Target, the regulatory protein RecX from Cryptobacteroides: MKRETAYLRILDRMRMLCSRREYCSSDIRGKIMASLAKSCPDIPENEIESMAAGAMSVLIADKYVDDSRYAAAYARDKSSISGWGPLKIRRALALKGLGRETIEEALAAADTEAASARMEKVLGTKLRSLISAGNNYRQKPETEGKSAEFAIRMKMLRFAASRGYGYEEAASVIERLMSEL

Starting binder: MTPRERRELIASLRNYMRAYIREVARSEPFNREEYRRNARFAIREFEETLDELGVDDPRLRRRLLRRMRRRLGL

Here is the predicted structure of the unmutated complex.
Amino acid sequence: MKRETAYLRILDRMRMLCSRREYCSSDIRGKIMASLAKSCPDIPENEIESMAAGAMSVLIADKYVDDSRYAAAYARDKSSISGWGPLKIRRALALKGLGRETIEEALAAADTEAASARMEKVLGTKLRSLISAGNNYRQKPETEGKSAEFAIRMKMLRFAASRGYGYEEAASVIERLMSEL
Amino acid sequence: MTPRERRELIASLRNYMRAYIREVARSEPFNREEYRRNARFAIREFEETLDELGVDDPRLRRRLLRRMRRRLGL
């Protein structure tokens, strides 16, 4: 297959993909390079990279790919629906090759109220799970209750850390949730 | 990871470490044996936290765990 024909076909395919959902530039560049290597196995890698750069320029100019738009949608979805804290979101976006300013703008623009509400639901569900496993420390003698409370509080803090929640925000919610038991 | 991102991660980990240490004290252990049991439990939970946050640098992990053991008197 002639490389110009493969390039145009691949470009049209990327346009179709980007019309259906958001992709970051690193995702699309990877797809273009893989498709070119498969369609044109005799082309040197440096030339494949050059062709991919050209395709990316077209997709960006035509607004099919926009890393700021991608990052904003990603941060909003992960914080408000998936229940990820900003540390986890920041790491995930950095791994996708997005720059620091783009990531911080996306995190700043995310719906803070929706993210806080989701965090409280996530932490509350985890606490109820730990308590329903027969570990309600308020129903135990004081010595056993303090030991069980210690274990539950430690597990809640670890869970919050694993979700990438900020310590101060998560700790405040955990303290309140546990005080209401 | 940029130097700023590394500093922010380490700061967050130190905040969580301090919280774990405080919870050992809040458990009001009856004796030294219970204290050491709670302290060892807290260290295991912090190790899990490092794993879940993707902290796989052996030097950083060892430094953080040494600091935690020192603060707990182990």

All structures and binding effects described here were predicted, and none was measured.

## Candidate 1

R22K, E28A and A42N altered the binder's hydrogen bond to target Y167, salt bridge to K146 and marginal contact with M154, respectively. Following these edits, the predicted complex was much less stable. No reliable pose emerged to explain why, and the starting binder remained the parent sequence.

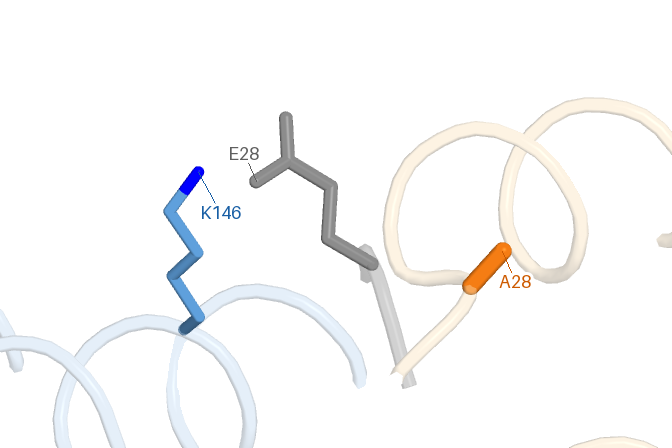
E28A on the parent pose near K146, with the old side chain gray, the new orange and target residues blue. Only one of the repeated predictions is pictured each time, with dashes for its possible hydrogen bonds; the text goes by what most predictions agree on, which may be fewer bonds.

## Candidate 2

Y16H came with E28H and A42Q. Y16 had packed against target L157, A161 and Y167 and hydrogen-bonded to the Y165 backbone. Relative to the parent sequence, this was a far poorer predicted binder, without a dependable pose. Histidine may have been too short to fill tyrosine's place.

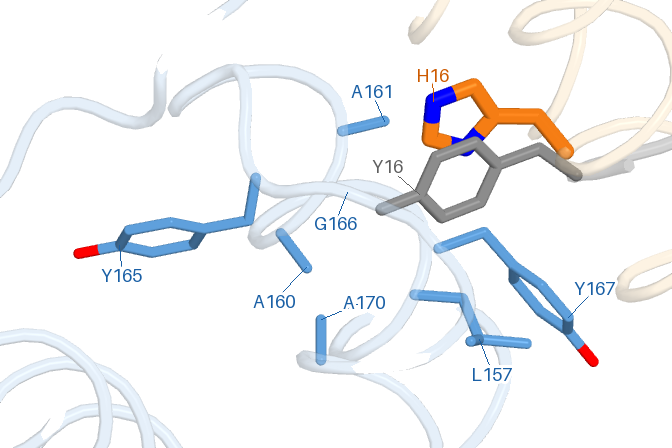
Y16H on the parent pose near target L157, A161, Y165 and Y167.

## Candidate 3

E28G removed the loop side chain paired with target K146, while E52D shortened an acid contacting R158 and S162. Given these edits, the variant was expected to surpass the parent sequence in binding, and both were carried forward. D52 kept the salt bridge and S162 contact, G28 made no lasting contact, and Y16 gained target A160. The K146 pairing appeared dispensable.

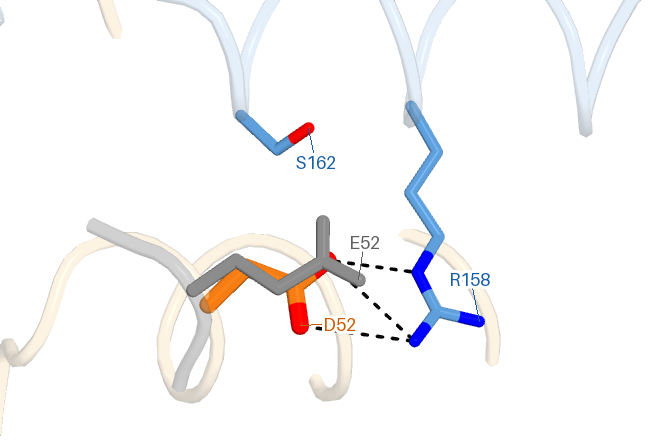
E52D beside target R158 and S162.

## Candidate 4

S12H replaced a serine grazing target L87. E23L and E45Q removed acids paired with target R153 and R158. The modelled complex became more stable, and all three edits were kept. H12 packed against target L87, A161 and G164 and hydrogen-bonded to the A161 backbone, while L9 reached R91. L23 and Q45 retained nonpolar contacts. Histidine plausibly filled space that serine had left empty, although its contribution was not isolated.

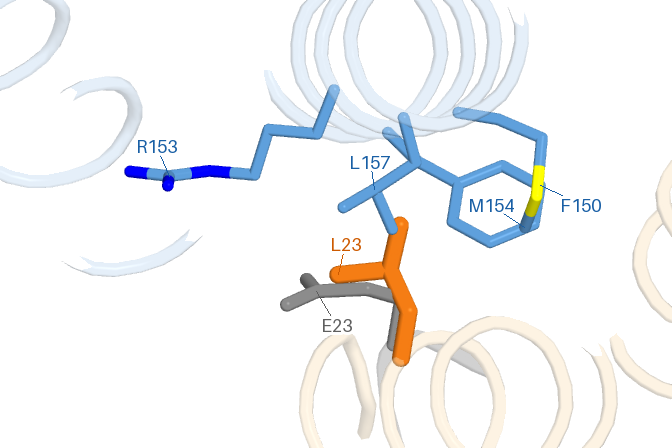
E23L beside target F150, R153, M154 and L157.

## Candidate 5

Y16E, P29E and A42M changed the tyrosine lying against target L157, A161 and Y167, a proline whose backbone bonded to K146, and an alanine touching M154. The result was a much poorer predicted binder, with no trustworthy pose. Placing a charge in the tyrosine's largely nonpolar site was probably costly.

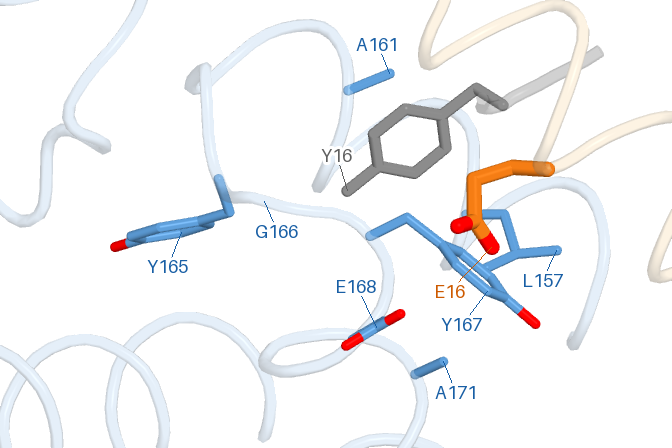
Y16E on the parent pose near target L157, Y165 and Y167.

## Candidate 6

E8D, Y20M and R22P all fell in the first helix. E8 had paired with target R90 near the like-charged E104, Y20 had covered M154, L157 and R158, and R22 had bonded to Y167. The variant was expected to outperform the parent sequence, and replaced it. D8 paired with target R100 instead, M20 kept M154 and L157, and P22 had no persistent contact. Relief of repulsion may have helped, but the contacts did not clearly explain the gain, especially as proline usually strains a helix.

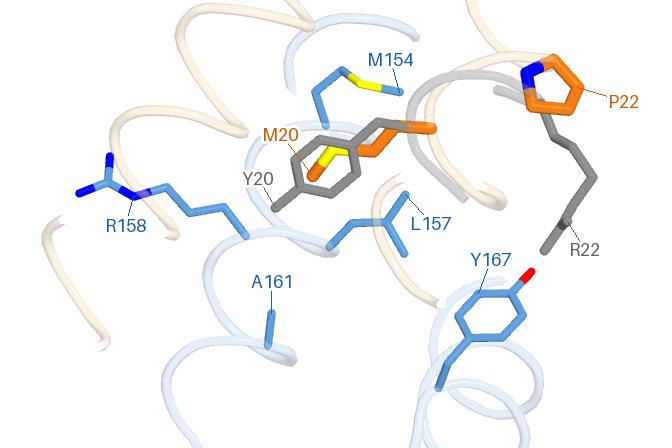
Y20M and R22P near target M154, L157, R158 and Y167.

## Candidate 7

N15Q, T49I and M68I changed a residue resting on target Y167, one skimming R158 and A161, and one away from the interface. The predicted complex was about equally stable, so the parent sequence stayed. Q15 still met Y167, I49 packed against R158 and A161, and I68 remained uninvolved. The extra packing apparently added little.

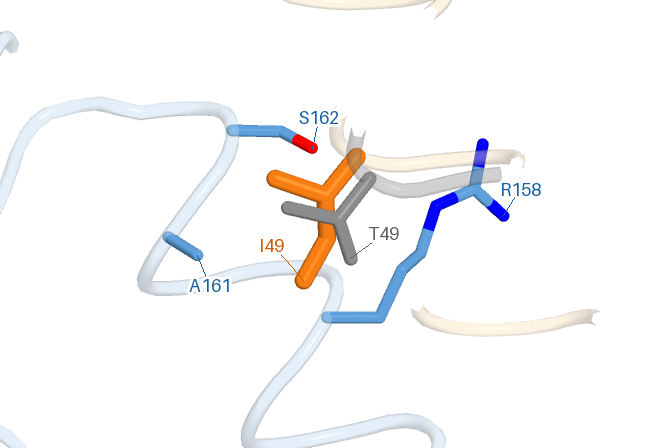
T49I beside target R158, A161 and S162.

## Candidate 8

L23V shortened a side chain lying on target R153 and M154, while S27D and N38I replaced neighbors of F150. These edits made a far poorer predicted binder. V23 and D27 lost their contacts, I38 only brushed F150, and binder V24 and F41 also left that ring. Uncovering F150 was a likely cause.

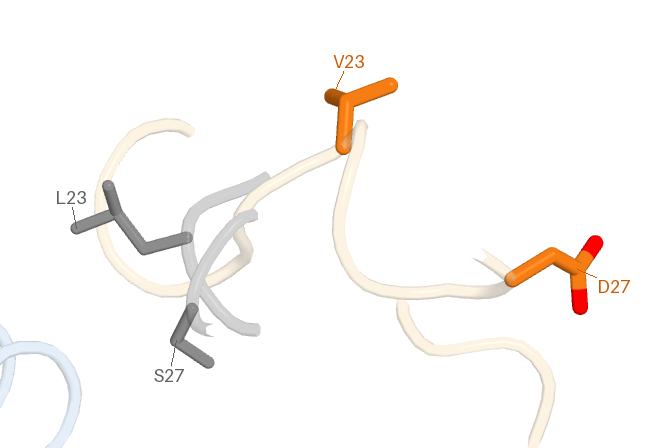
L23V and S27D, with the parent binder laid onto the new pose and no target residue near enough to draw.

## Candidate 9

R4E reversed a positive charge beside target R100, D8E lengthened the acid paired with it, and L23E restored glutamate against R153 and M154. The variant was expected to roughly equal the parent sequence and was not adopted. E4 and E8 both paired with R100, and E23 with R153, but E8 again approached target E104. Repulsion and the cost of shedding water may have offset the added salt bridges.

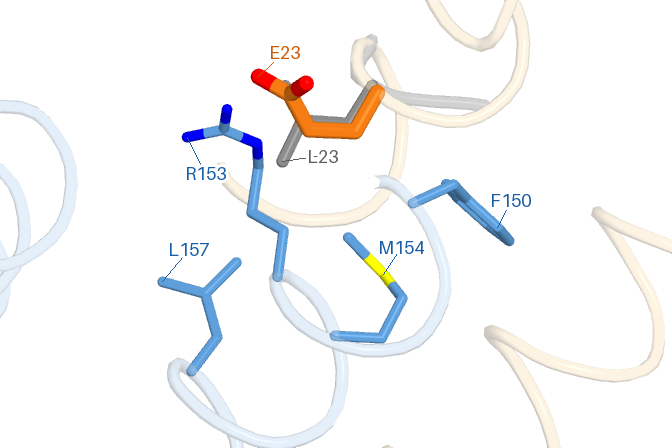
L23E beside target F150, R153, M154 and L157.

## Candidate 10

L9R and H12R replaced the leucine against target R91 and the histidine against L87, A161 and G164. The predicted complex was far less stable, and no pose could be assigned with confidence. Long cationic side chains probably suited neither the available space nor the nearby target R90 and R91.

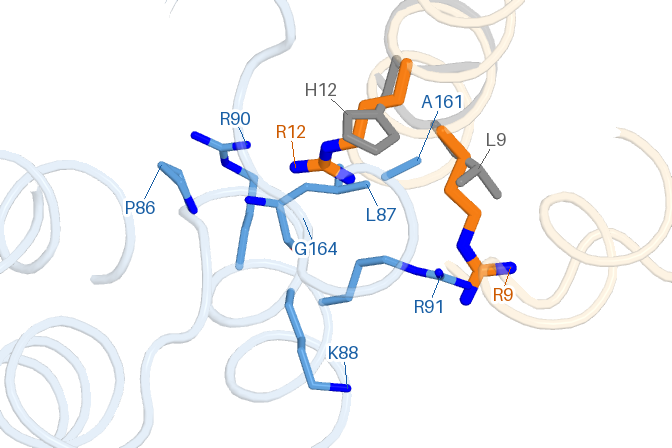
L9R and H12R on the parent pose near target L87, R90, R91 and A161.

## Candidate 11

D8Y, A42V and L53Y enlarged residues that had paired with target R100, grazed F150 and M154, and touched S162, respectively. Relative to the parent sequence, this was a much weaker predicted binder. Y8 lay against R90, V42 packed on F150 and M154, and Y53 bonded to the A161 backbone. However, binder L9 and Q45 lost contacts, suggesting that the added bulk displaced the helices.

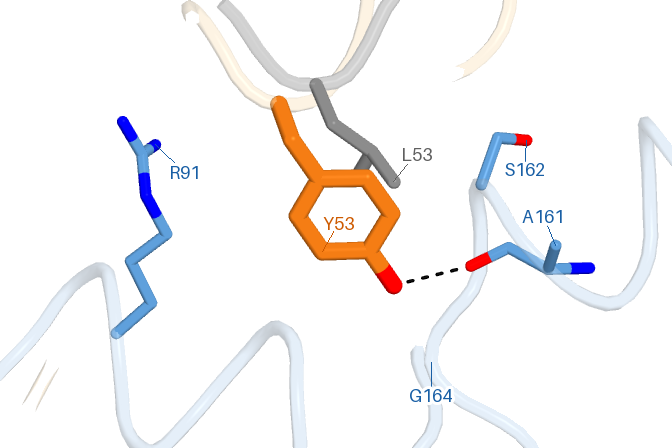
L53Y beside target R91, A161, S162 and G164.

## Candidate 12

N38F changed a neighbor of target F150, and E47R a residue without lasting target contact. The variant was expected to match the parent sequence, which was retained. F38 touched S147 as well as F150, while R47 remained unengaged. This edge of the interface seemed to accommodate a ring without rewarding it.

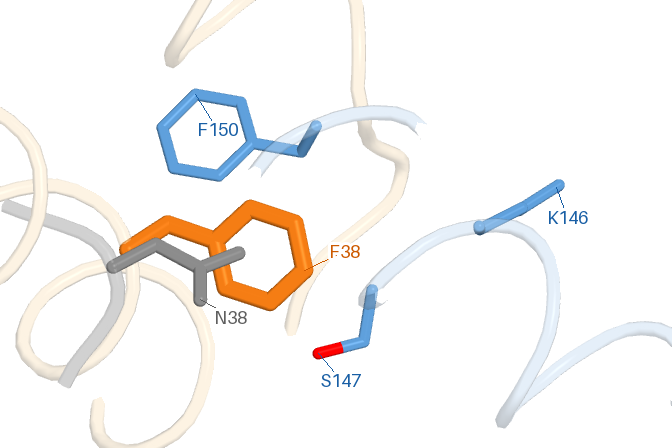
N38F beside target K146, S147 and F150.

## Candidate 13

Y16F removed the hydroxyl from the tyrosine bonded to the target Y165 backbone. E5S and A42R altered faint contacts with A94 and with F150 and M154. Predicted stability fell sharply, and no reliable pose remained. The lost hydrogen bond or crowding by arginine could each have been responsible.

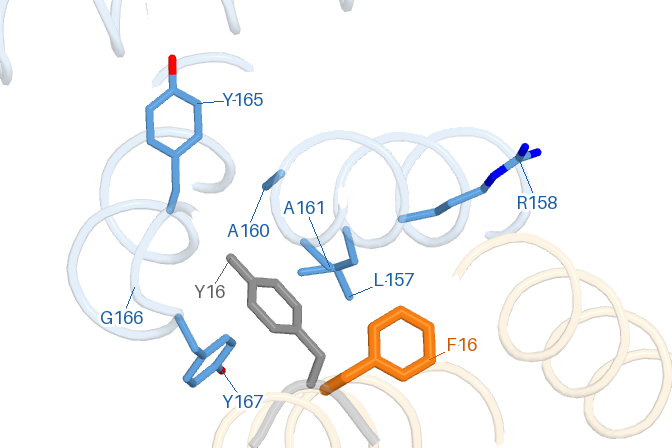
Y16F on the parent pose near target L157, A161, Y165 and Y167.

## Candidate 14

H12T, A19V and V24I changed residues contacting target L87, A161 and G164 (H12), Y167 (A19) and F150 (V24). They yielded a far poorer predicted binder. T12 touched Y167 instead, V19 added L157 and E168, and I24 stayed on F150. Binder Y16 lost its hydrogen bond and L9 left R91, suggesting that the first helix had shifted.

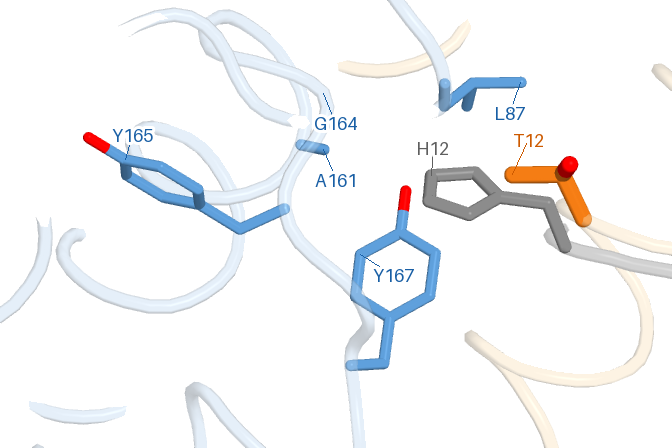
H12T near target L87, A161, G164 and Y167.

## Candidate 15

R4K, Y16M and A19Q replaced the arginine beside target R100, the tyrosine bonded to Y165, and the alanine against Y167. The variant was expected to fall far short of the parent sequence. K4 scarcely reached R100 and Q19 kept Y167, while M16 touched only R158 and A161. Methionine probably could not substitute for the ring and its hydroxyl.

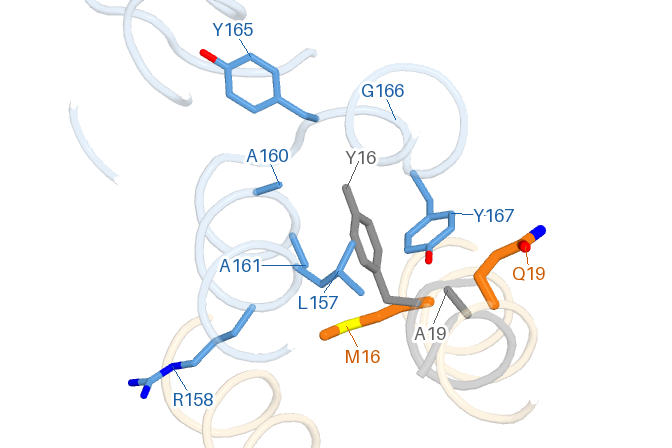
Y16M and A19Q near target L157, R158, A161 and Y167.

## Candidate 16

Y16H returned, now with E5K, at a residue skimming target A94, and L53W, at one touching R91 and S162. The modelled complex was much less stable. H16 kept the Y165 hydrogen bond but lost L157, K5 packed on A94, and W53 spread across L87, K88 and G164 as binder L9 left R91. The smaller ring at 16, the bulk at 53, or both may have upset the fit.

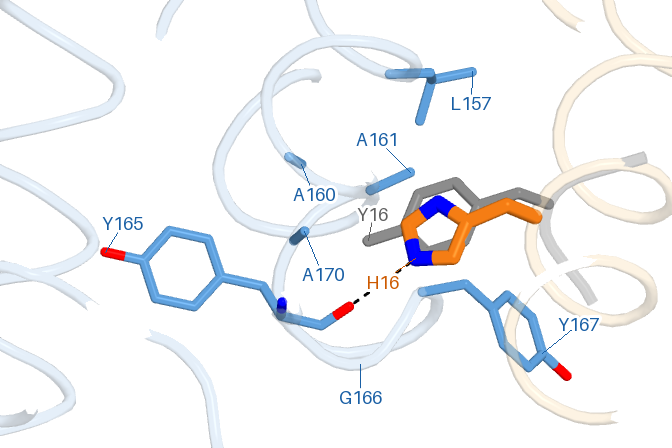
Y16H beside target L157, A160, A161, Y165 and Y167.

## Candidate 17

F41Y, E48H and L53V altered the ring against target F150, A151 and M154, an acid paired with R158, and the leucine against S162. The result was an equivalent predicted binder and was not carried forward. Y41 preserved the ring's contacts, H48 touched R158 without a salt bridge, and V53 kept the backbone bond to R91 while losing S162. Both lost interactions appeared expendable.

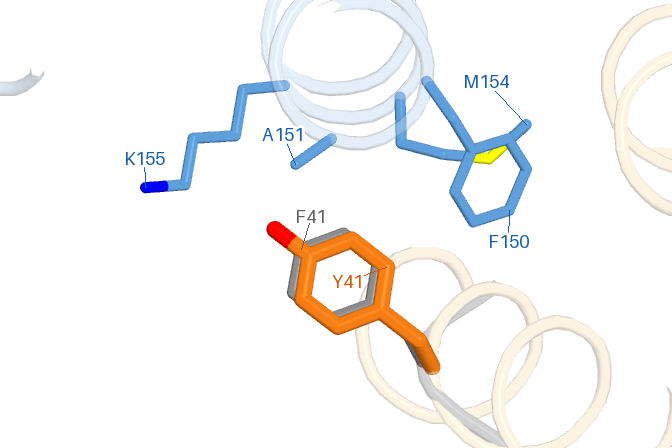
F41Y beside target F150, A151, M154 and K155.

## Candidate 18

D8M removed the acid paired with target R100, and N15W enlarged a residue resting on Y167. The variant was expected to bind about as well as the parent sequence, which stood. M8 lay against R90, W15 stayed on Y167, and binder R4 paired with E104. Both edited positions seemed permissive.

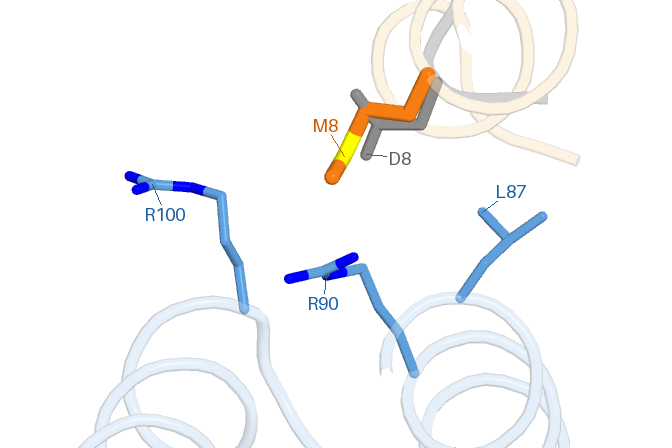
D8M near target L87, R90 and R100.

## Final design and target preferences

The best design was candidate 6, predicted to bind far better than the starting binder. It carried E8D, S12H, Y20M, R22P, E23L, E28G, E45Q and E52D.

Final sequence: MTPRERRDLIAHLRNYMRAMIPLVARSGPFNREEYRRNARFAIRQFEETLDDLGVDDPRLRRRLLRRMRRRLGL

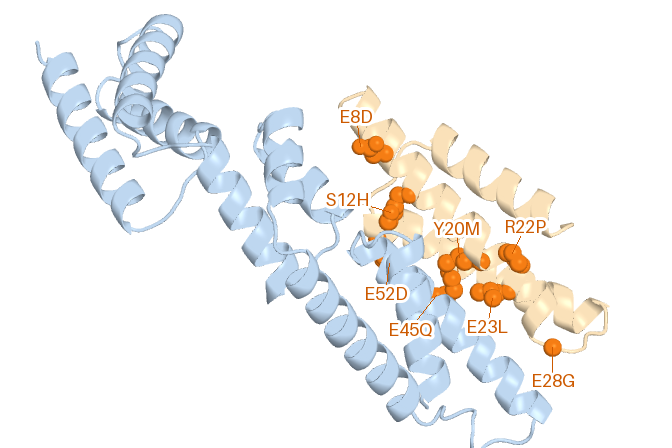
The final complex, with the target pale blue, the binder pale orange and side chains differing from the start as orange spheres.

The predictions favored tyrosine at binder position 16, packed among target L157, A160, A161 and Y167 and bonded to the Y165 backbone. They also favored histidine at 12, against L87, A161 and G164, with leucine at 9 on R91. Around target F150 and M154, they favored nonpolar cover from binder M20 and V24, leucine or glutamate at 23, and phenylalanine or tyrosine at 41. An acid at 52 maintained the pairing with target R158, whereas extra salt bridges brought no evident net gain, and positions 8 and 15 tolerated varied side chains.

Predicted binding fell sharply in every candidate that replaced Y16 or H12, enlarged A42, put an aromatic residue at 53, or uncovered target F150. Because edits always came in groups, these are patterns to avoid rather than isolated effects.